Biochemist: The target is a BLUF domain-containing protein from Alphaproteobacteria.

Its sequence is: MLTRLAYSSVARADLKEDDLQRIIQTCRDFNAAEEITGVLVYTGESFIQILEGTDRILDVVLAKIIADDRHYDIEILIRSEITKRAFSKWSMGFLILQDPDARRFTGLSSYSEILASLTDTWETQDSFITSCIKMLNHQMCLN

The starting nanobody, numbered sequentially along the chain, is: DVQLQASGGGSVQAGGSLRLSCVASQNIELFLQMGWYRQVPGSQRERVALISFEGTTYAGSVEGRFTISRDNAKNSIYLQMNNLKPEDSAVYYCRALALHRYWGQGTQVTVSS

Folding the sequences together gives this model.
Amino acid sequence: MLTRLAYSSVARADLKEDDLQRIIQTCRDFNAAEEITGVLVYTGESFIQILEGTDRILDVVLAKIIADDRHYDIEILIRSEITKRAFSKWSMGFLILQDPDARRFTGLSSYSEILASLTDTWETQDSFITSCIKMLNHQMCLN
Amino acid sequence: DVQLQASGGGSVQAGGSLRLSCVASQNIELFLQMGWYRQVPGSQRERVALISFEGTTYAGSVEGRFTISRDNAKNSIYLQMNNLKPEDSAVYYCRALALHRYWGQGTQVTVSS
Repeated sequence: MLTRLAYSSVARADLKEDDLQRIIQTCRDFNAAEEITGVLVYTGESFIQILEGTDRILDVVLAKIIADDRHYDIEILIRSEITKRAFSKWSMGFLILQDPDARRFTGLSSYSEILASLTDTWETQDSFITSCIKMLNHQMCLN
Repeated sequence: DVQLQASGGGSVQAGGSLRLSCVASQNIELFLQMGWYRQVPGSQRERVALISFEGTTYAGSVEGRFTISRDNAKNSIYLQMNNLKPEDSAVYYCRALALHRYWGQGTQVTVSS
């Protein structure tokens, strides 16, 4: 069974660029090996992560997420069976949306590529993904 | 930025009703989730009711008595609180979740026996 899991969490205030790079590399390696797709969004204060995979493997990943001390105050936004992946092109897309300040991050995913991919499959997406598309479109208009 | 304005609190006798309102400064369809939390002094803020596109959820202590609803045209959510008990007395906070977490100012609910 294919399942979508999404959560919001608060990032620890002392996270550094190196920590974020390690997080995304570890996610991409594990996700590719376990046929997990998704996106990780970092805002400078919060994470939002969306994951798609088998229900069993998402239980394993969720346990790792809960045990990770680099964030706290985890809130599950959705967990439901799905028939089609929204993020099939990405083992883990990575977006930083808060501030385009001087900090540099490698491995960033294209904001517009992710949005275009979601839009290409939009008519088959559930209400949660539709909300994500609306939210992301709004953010693009502010930039 | 996003602002949330909560209102509708007050004093009421046990068994009474109140309706809380929360108006957002942006289209609430842009939020992944909204909800009501409450806090008594000296305690952690606790989840009362959540609403999203997937539906609604309630804390066990309020289920059957409280109803959360959404009116997109008014950029508002509501909390209808029926059969109020003294233990429902708290400051109630509206919260919206999108890329960030946004909190409204609290509105006091006081239920006297």

All structures and binding effects here are inferred by computation, not measured.

What do F53L and L99I do in the first trial?

Structural biologist: Binder Phe53 rests on target Ser131, and binder Leu99 on target Leu97, Met135 and Gln139. Predicted affinity is about unchanged, so the starting design remains the current lead. Leu53 shifts to target Ser127, while Ile99 keeps leucine's partners and adds Thr43, suggesting that similar hydrophobic side chains can substitute.

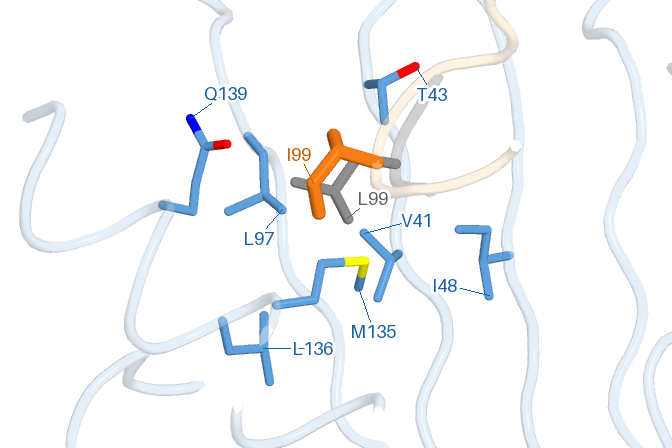
L99I near target Leu97, Met135 and Gln139, with the old side chain gray, the new one orange and target residues blue. Each close-up shows one of several predicted models, with close polar atoms joined by dashes; the description keeps to bonds found in a majority of the models.

Biochemist: What about L32E with A98M?

Structural biologist: Leu32 in CDR1 sits against target Phe128, Ser131, Cys132 and Met135; Ala98 in CDR3 also meets Met135. The variant ranks far lower, and its position cannot be reliably modelled. Burying a charge or crowding Met135 could be responsible.

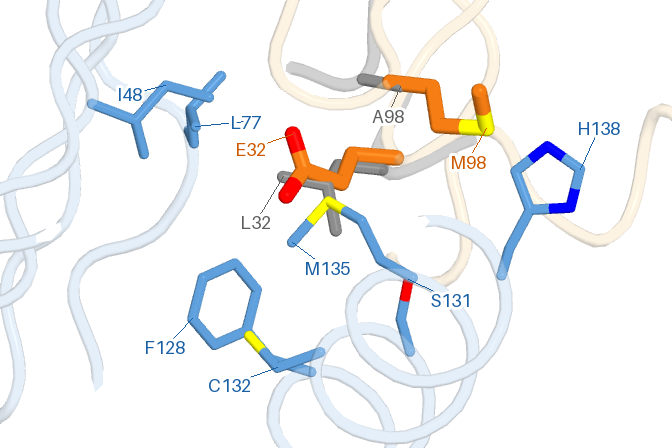
L32E and A98M near target Phe128, Cys132 and Met135.

Biochemist: And R95G with L99D?

Structural biologist: In CDR3, Arg95 forms a salt bridge with target Glu75, and Leu99 covers the patch around target Met135. Predicted affinity is far lower, with no dependable placement of the binder. Losing the bridge and putting a carboxylate on a greasy surface may both contribute.

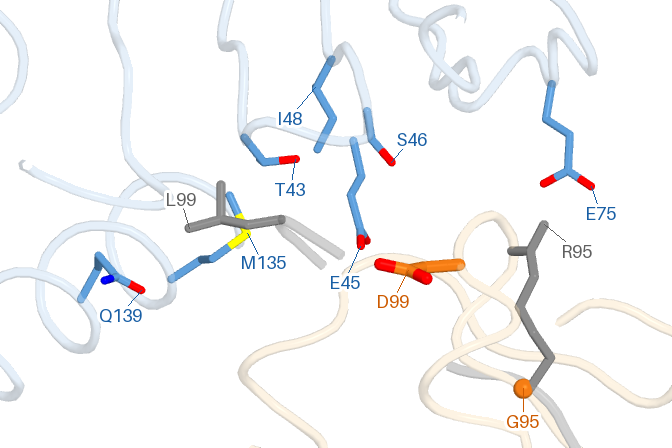
R95G and L99D, overlaid on the earlier design's pose, near target Glu75 and Met135.

Biochemist: What does L32Q do alone?

Structural biologist: It replaces the leucine lying across the target helix from Phe128 to Met135, and is predicted to bind worse. Glutamine still reaches both and hydrogen-bonds to Ser131, but leaves Cys132. Binder Glu54 also loses its bond to the Phe128 backbone. The new hydrogen bond probably cannot repay burying an amide.

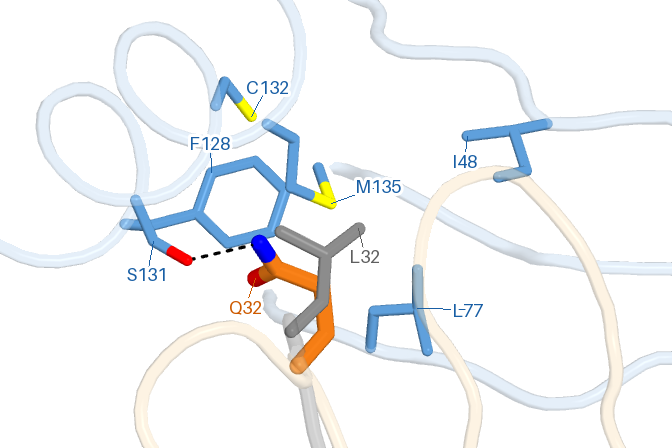
L32Q beside target Phe128, Ser131 and Met135.

Biochemist: And L32N?

Structural biologist: Replacing the same leucine on that helix gives a far poorer predicted binder. Asparagine only hydrogen-bonds to target Ser131, and binder Glu54 again loses its bond. Shorter than glutamine, asparagine seems unable to preserve the hydrophobic packing.

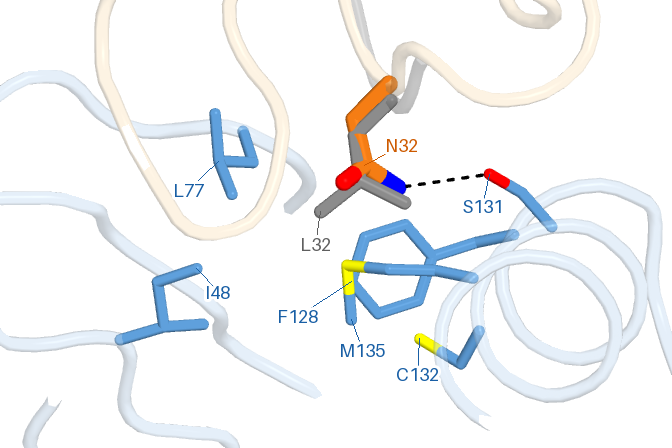
L32N beside target Phe128, Ser131 and Met135.

Biochemist: How about L32Y with L97W?

Structural biologist: Leu32 lies on that helix, while binder Leu97 in CDR3 touches target Ser8 and Leu77. The pair ranks lower. Tyr32 leaves target Cys132 and Met135 for Ile78 and Ser127, and Trp97 meets target Ile48, Leu77 and Phe128. The bulky rings may fit less well despite finding new partners.

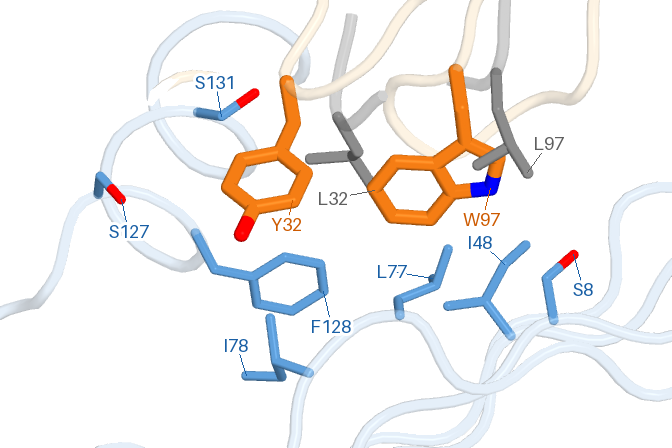
L32Y and L97W among target Ile48, Leu77, Ile78 and Phe128.

Biochemist: What happens with L30I?

Structural biologist: Leu30 in CDR1 leans on target Lys134 and His138. Predicted affinity is higher, and this becomes the current lead. Ile30 touches only His138, so the contacts don't explain the gain; its branching near the backbone might steady the loop.

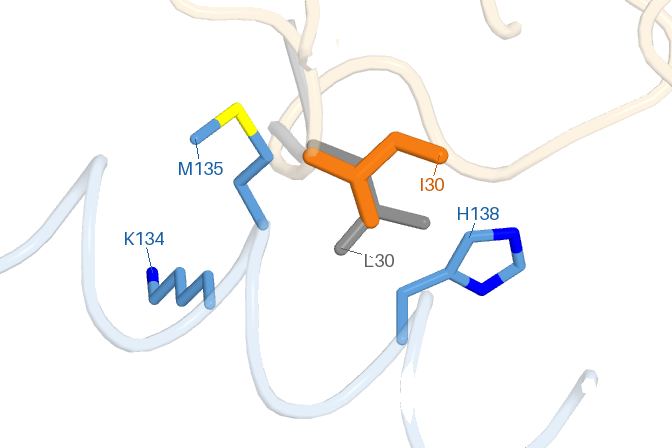
L30I beside target Lys134, Met135 and His138.

Biochemist: Next, L99F with R101L?

Structural biologist: Leu99 now touches target Met135, Leu136 and Gln139. Arg101, also in CDR3, hydrogen-bonds to target Ser8 and Asp73 and lies against Ser9 and Val10. This variant is predicted to bind far worse. Phe99 trades Gln139 for target Val41 and Leu97, Leu101 only grazes target Ser46, and binder Tyr37 loses its bond to target Glu75. The ring may shift the interface, though neither mutation is isolated.

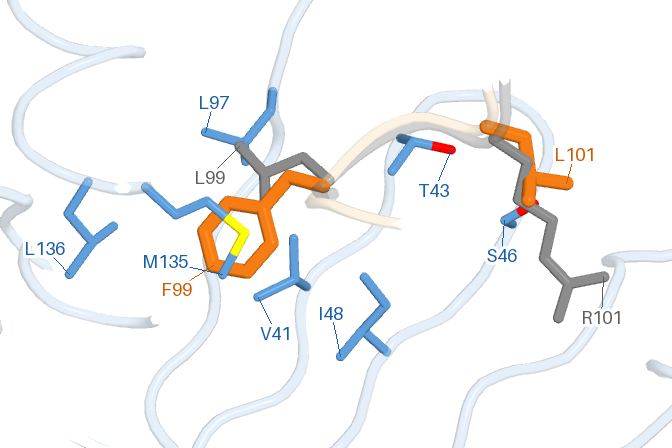
L99F and R101L near target Val41, Ser46 and Met135.

Biochemist: And Q33I with L99W?

Structural biologist: Gln33 in CDR1 brushes target Glu75, Ile76 and Leu77, while Leu99 occupies its patch by target Met135. The result ranks far lower. Ile33 meets Leu77; Trp99 gains packing and hydrogen bonds, reaching target Val41 and Ile48, but leaves Gln139. As with phenylalanine, an aromatic may be too large here, though Ile33 could share the blame.

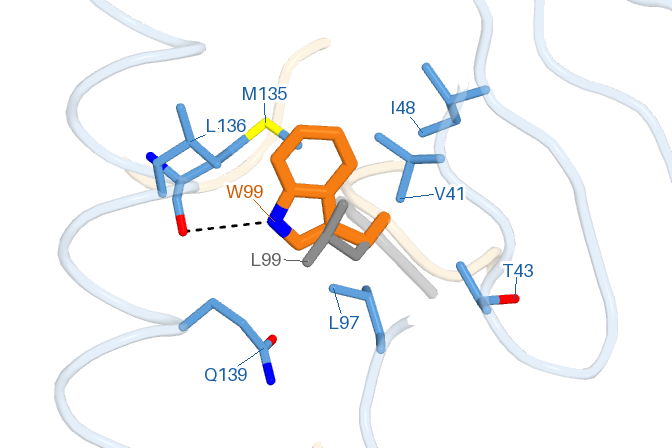
L99W among target Val41, Ile48, Met135 and Leu136.

Biochemist: What about L32Y by itself?

Structural biologist: In the current lead, Leu32 contacts target Ser131, Cys132 and Met135. Tyrosine makes a poorer predicted binder. It again moves toward target Ile78 and Ser127, abandoning Cys132 and Met135, and binder Glu29 loses its salt bridge to target Lys134. The ring probably cannot fit where leucine sits.

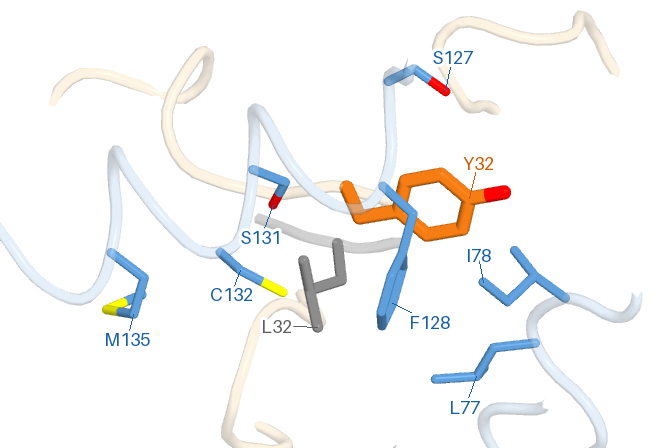
L32Y near target Ile78, Ser127, Phe128 and Ser131.

Biochemist: What does A98S do?

Structural biologist: Ala98 rests against target Met135. The variant ranks about level, so alanine stays. Serine keeps that contact and binder Gln26 picks up target His138; a similarly small side chain appears tolerated.

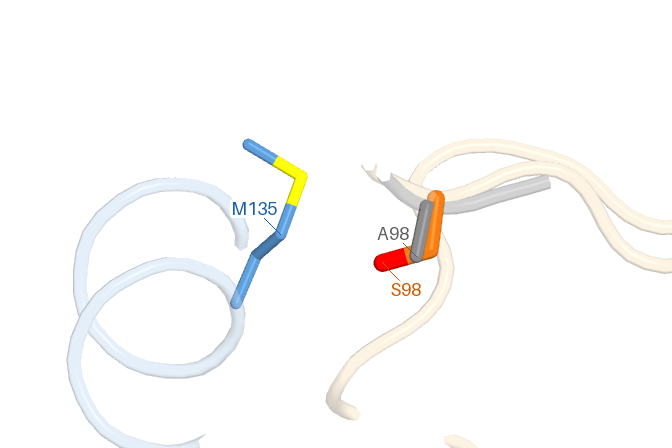
A98S beside target Met135.

Biochemist: How about E54A with R101T?

Structural biologist: Glu54 in CDR2 touches target Ile78 and hydrogen-bonds to Ser127, while Arg101 bonds to target Ser8 and Asp73. The pair is predicted to bind better and becomes the current lead. Ala54 settles against target Ile76 and makes a backbone-to-backbone hydrogen bond with Leu77. Thr101 merely skims target Ser46, and binder Tyr37 and Arg95 both let go of target Glu75. Closer pairing of CDR2 with the target strand may outweigh those losses, but neither mutation can be credited alone.

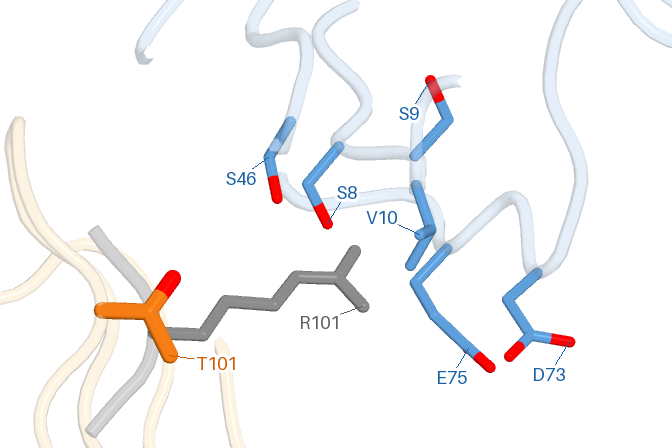
R101T near target Ser8, Ser46 and Asp73.

Biochemist: And H100T?

Structural biologist: His100 in CDR3 lies against target Gln98 and hydrogen-bonds to it. Predicted affinity hardly moves, and histidine is kept. Threonine has only glancing contact with target Thr43 and Leu97, so the Gln98 bond seems to contribute little.

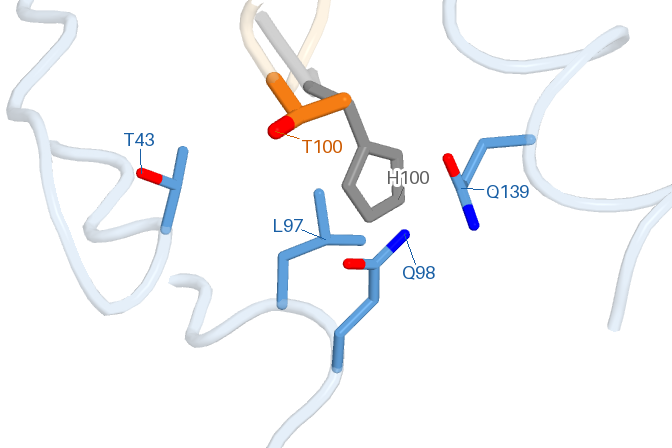
H100T near target Thr43, Leu97 and Gln98.

Biochemist: What about L32M with L97A?

Structural biologist: Binder Leu32 now touches target Leu77, Phe128 and Met135, and binder Leu97 touches target Ile48 and Leu77. Together the mutations give far lower predicted affinity. Methionine keeps leucine's partners and adds Ser131 and Cys132, whereas Ala97 makes no lasting contact. A gap left by alanine is a plausible cause, although methionine's flexibility could also cost something.

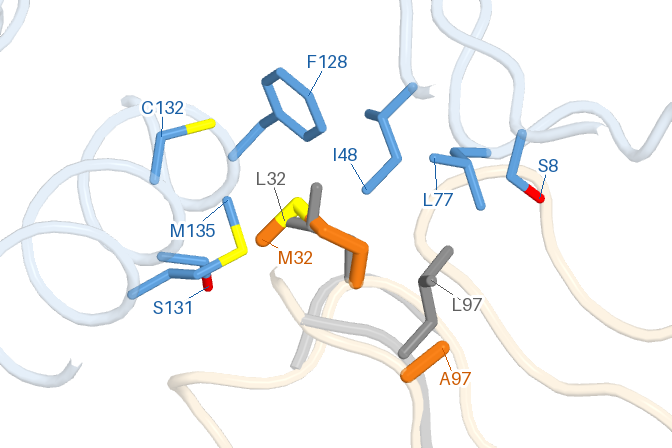
L32M and L97A among target Ile48, Leu77, Phe128 and Met135.

Biochemist: And L32I with A54P?

Structural biologist: Leu32 has those same partners, and Ala54 pairs with the backbone of target Leu77. This is a far poorer predicted binder, with no trustworthy bound arrangement. Proline lacks an amide hydrogen and restricts the backbone, so it may break the pairing; isoleucine's shape may also fit badly.

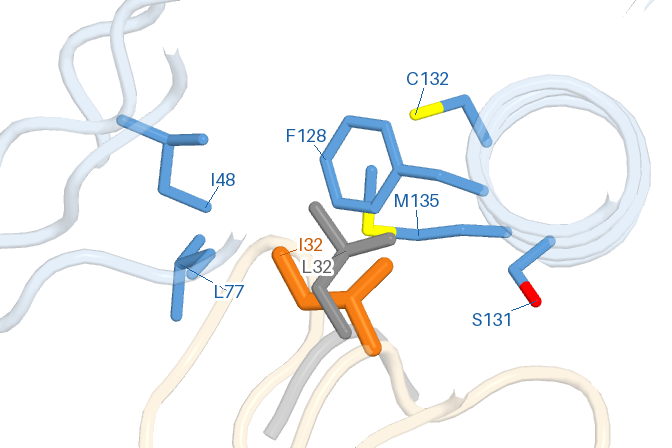
L32I near target Leu77, Phe128 and Met135.

Biochemist: What does Q33S do?

Structural biologist: Gln33 now lies against target Leu77. Serine ranks higher and is carried forward. It hydrogen-bonds to target Glu75, and binder Arg95 regains its salt bridge there. The smaller side chain probably leaves room for both to engage the carboxylate.

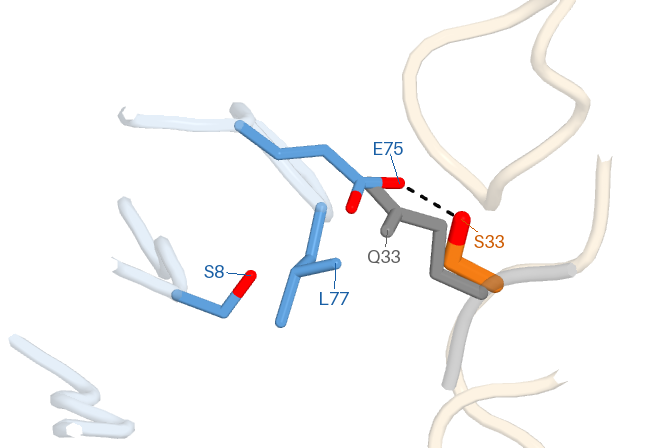
Q33S near target Ser8, Glu75 and Leu77.

Biochemist: Which design is best overall?

Structural biologist: The one carrying L30I, Q33S, E54A and R101T. It ranks far higher than the start, with a confidently predicted interface.

Its sequence is: DVQLQASGGGSVQAGGSLRLSCVASQNIEIFLSMGWYRQVPGSQRERVALISFAGTTYAGSVEGRFTISRDNAKNSIYLQMNNLKPEDSAVYYCRALALHTYWGQGTQVTVSS

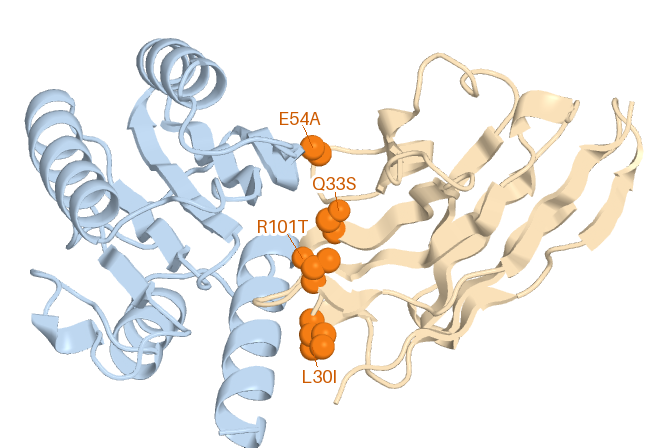
The whole final complex, target pale blue and binder pale orange, with the side chains changed by L30I, Q33S, E54A and R101T as orange spheres.

Biochemist: So what does this target want from a binder?

Structural biologist: The predictions favor medium-sized aliphatic side chains on its helix and neighboring strands. Binder Ile30 covers target Lys134 and His138, Leu32 spans target Leu77 and Met135, Leu99 sits by target Met135 and Leu136, and binder Leu97 meets target Leu77.

Along the strand, they favor binder Ser33 and Arg95 as polar partners for target Glu75, and the backbone of binder Phe53 and Ala54 bonded to target Leu77. Binder position 98 accepts alanine or serine, while His100 and Arg101 appear replaceable.

They disfavor polar residues or tyrosine at binder position 32. Less certainly, because these mutations come only in pairs, they also disfavor aspartate or aromatics at 99, alanine or tryptophan at 97, glycine at 95 and proline at 54.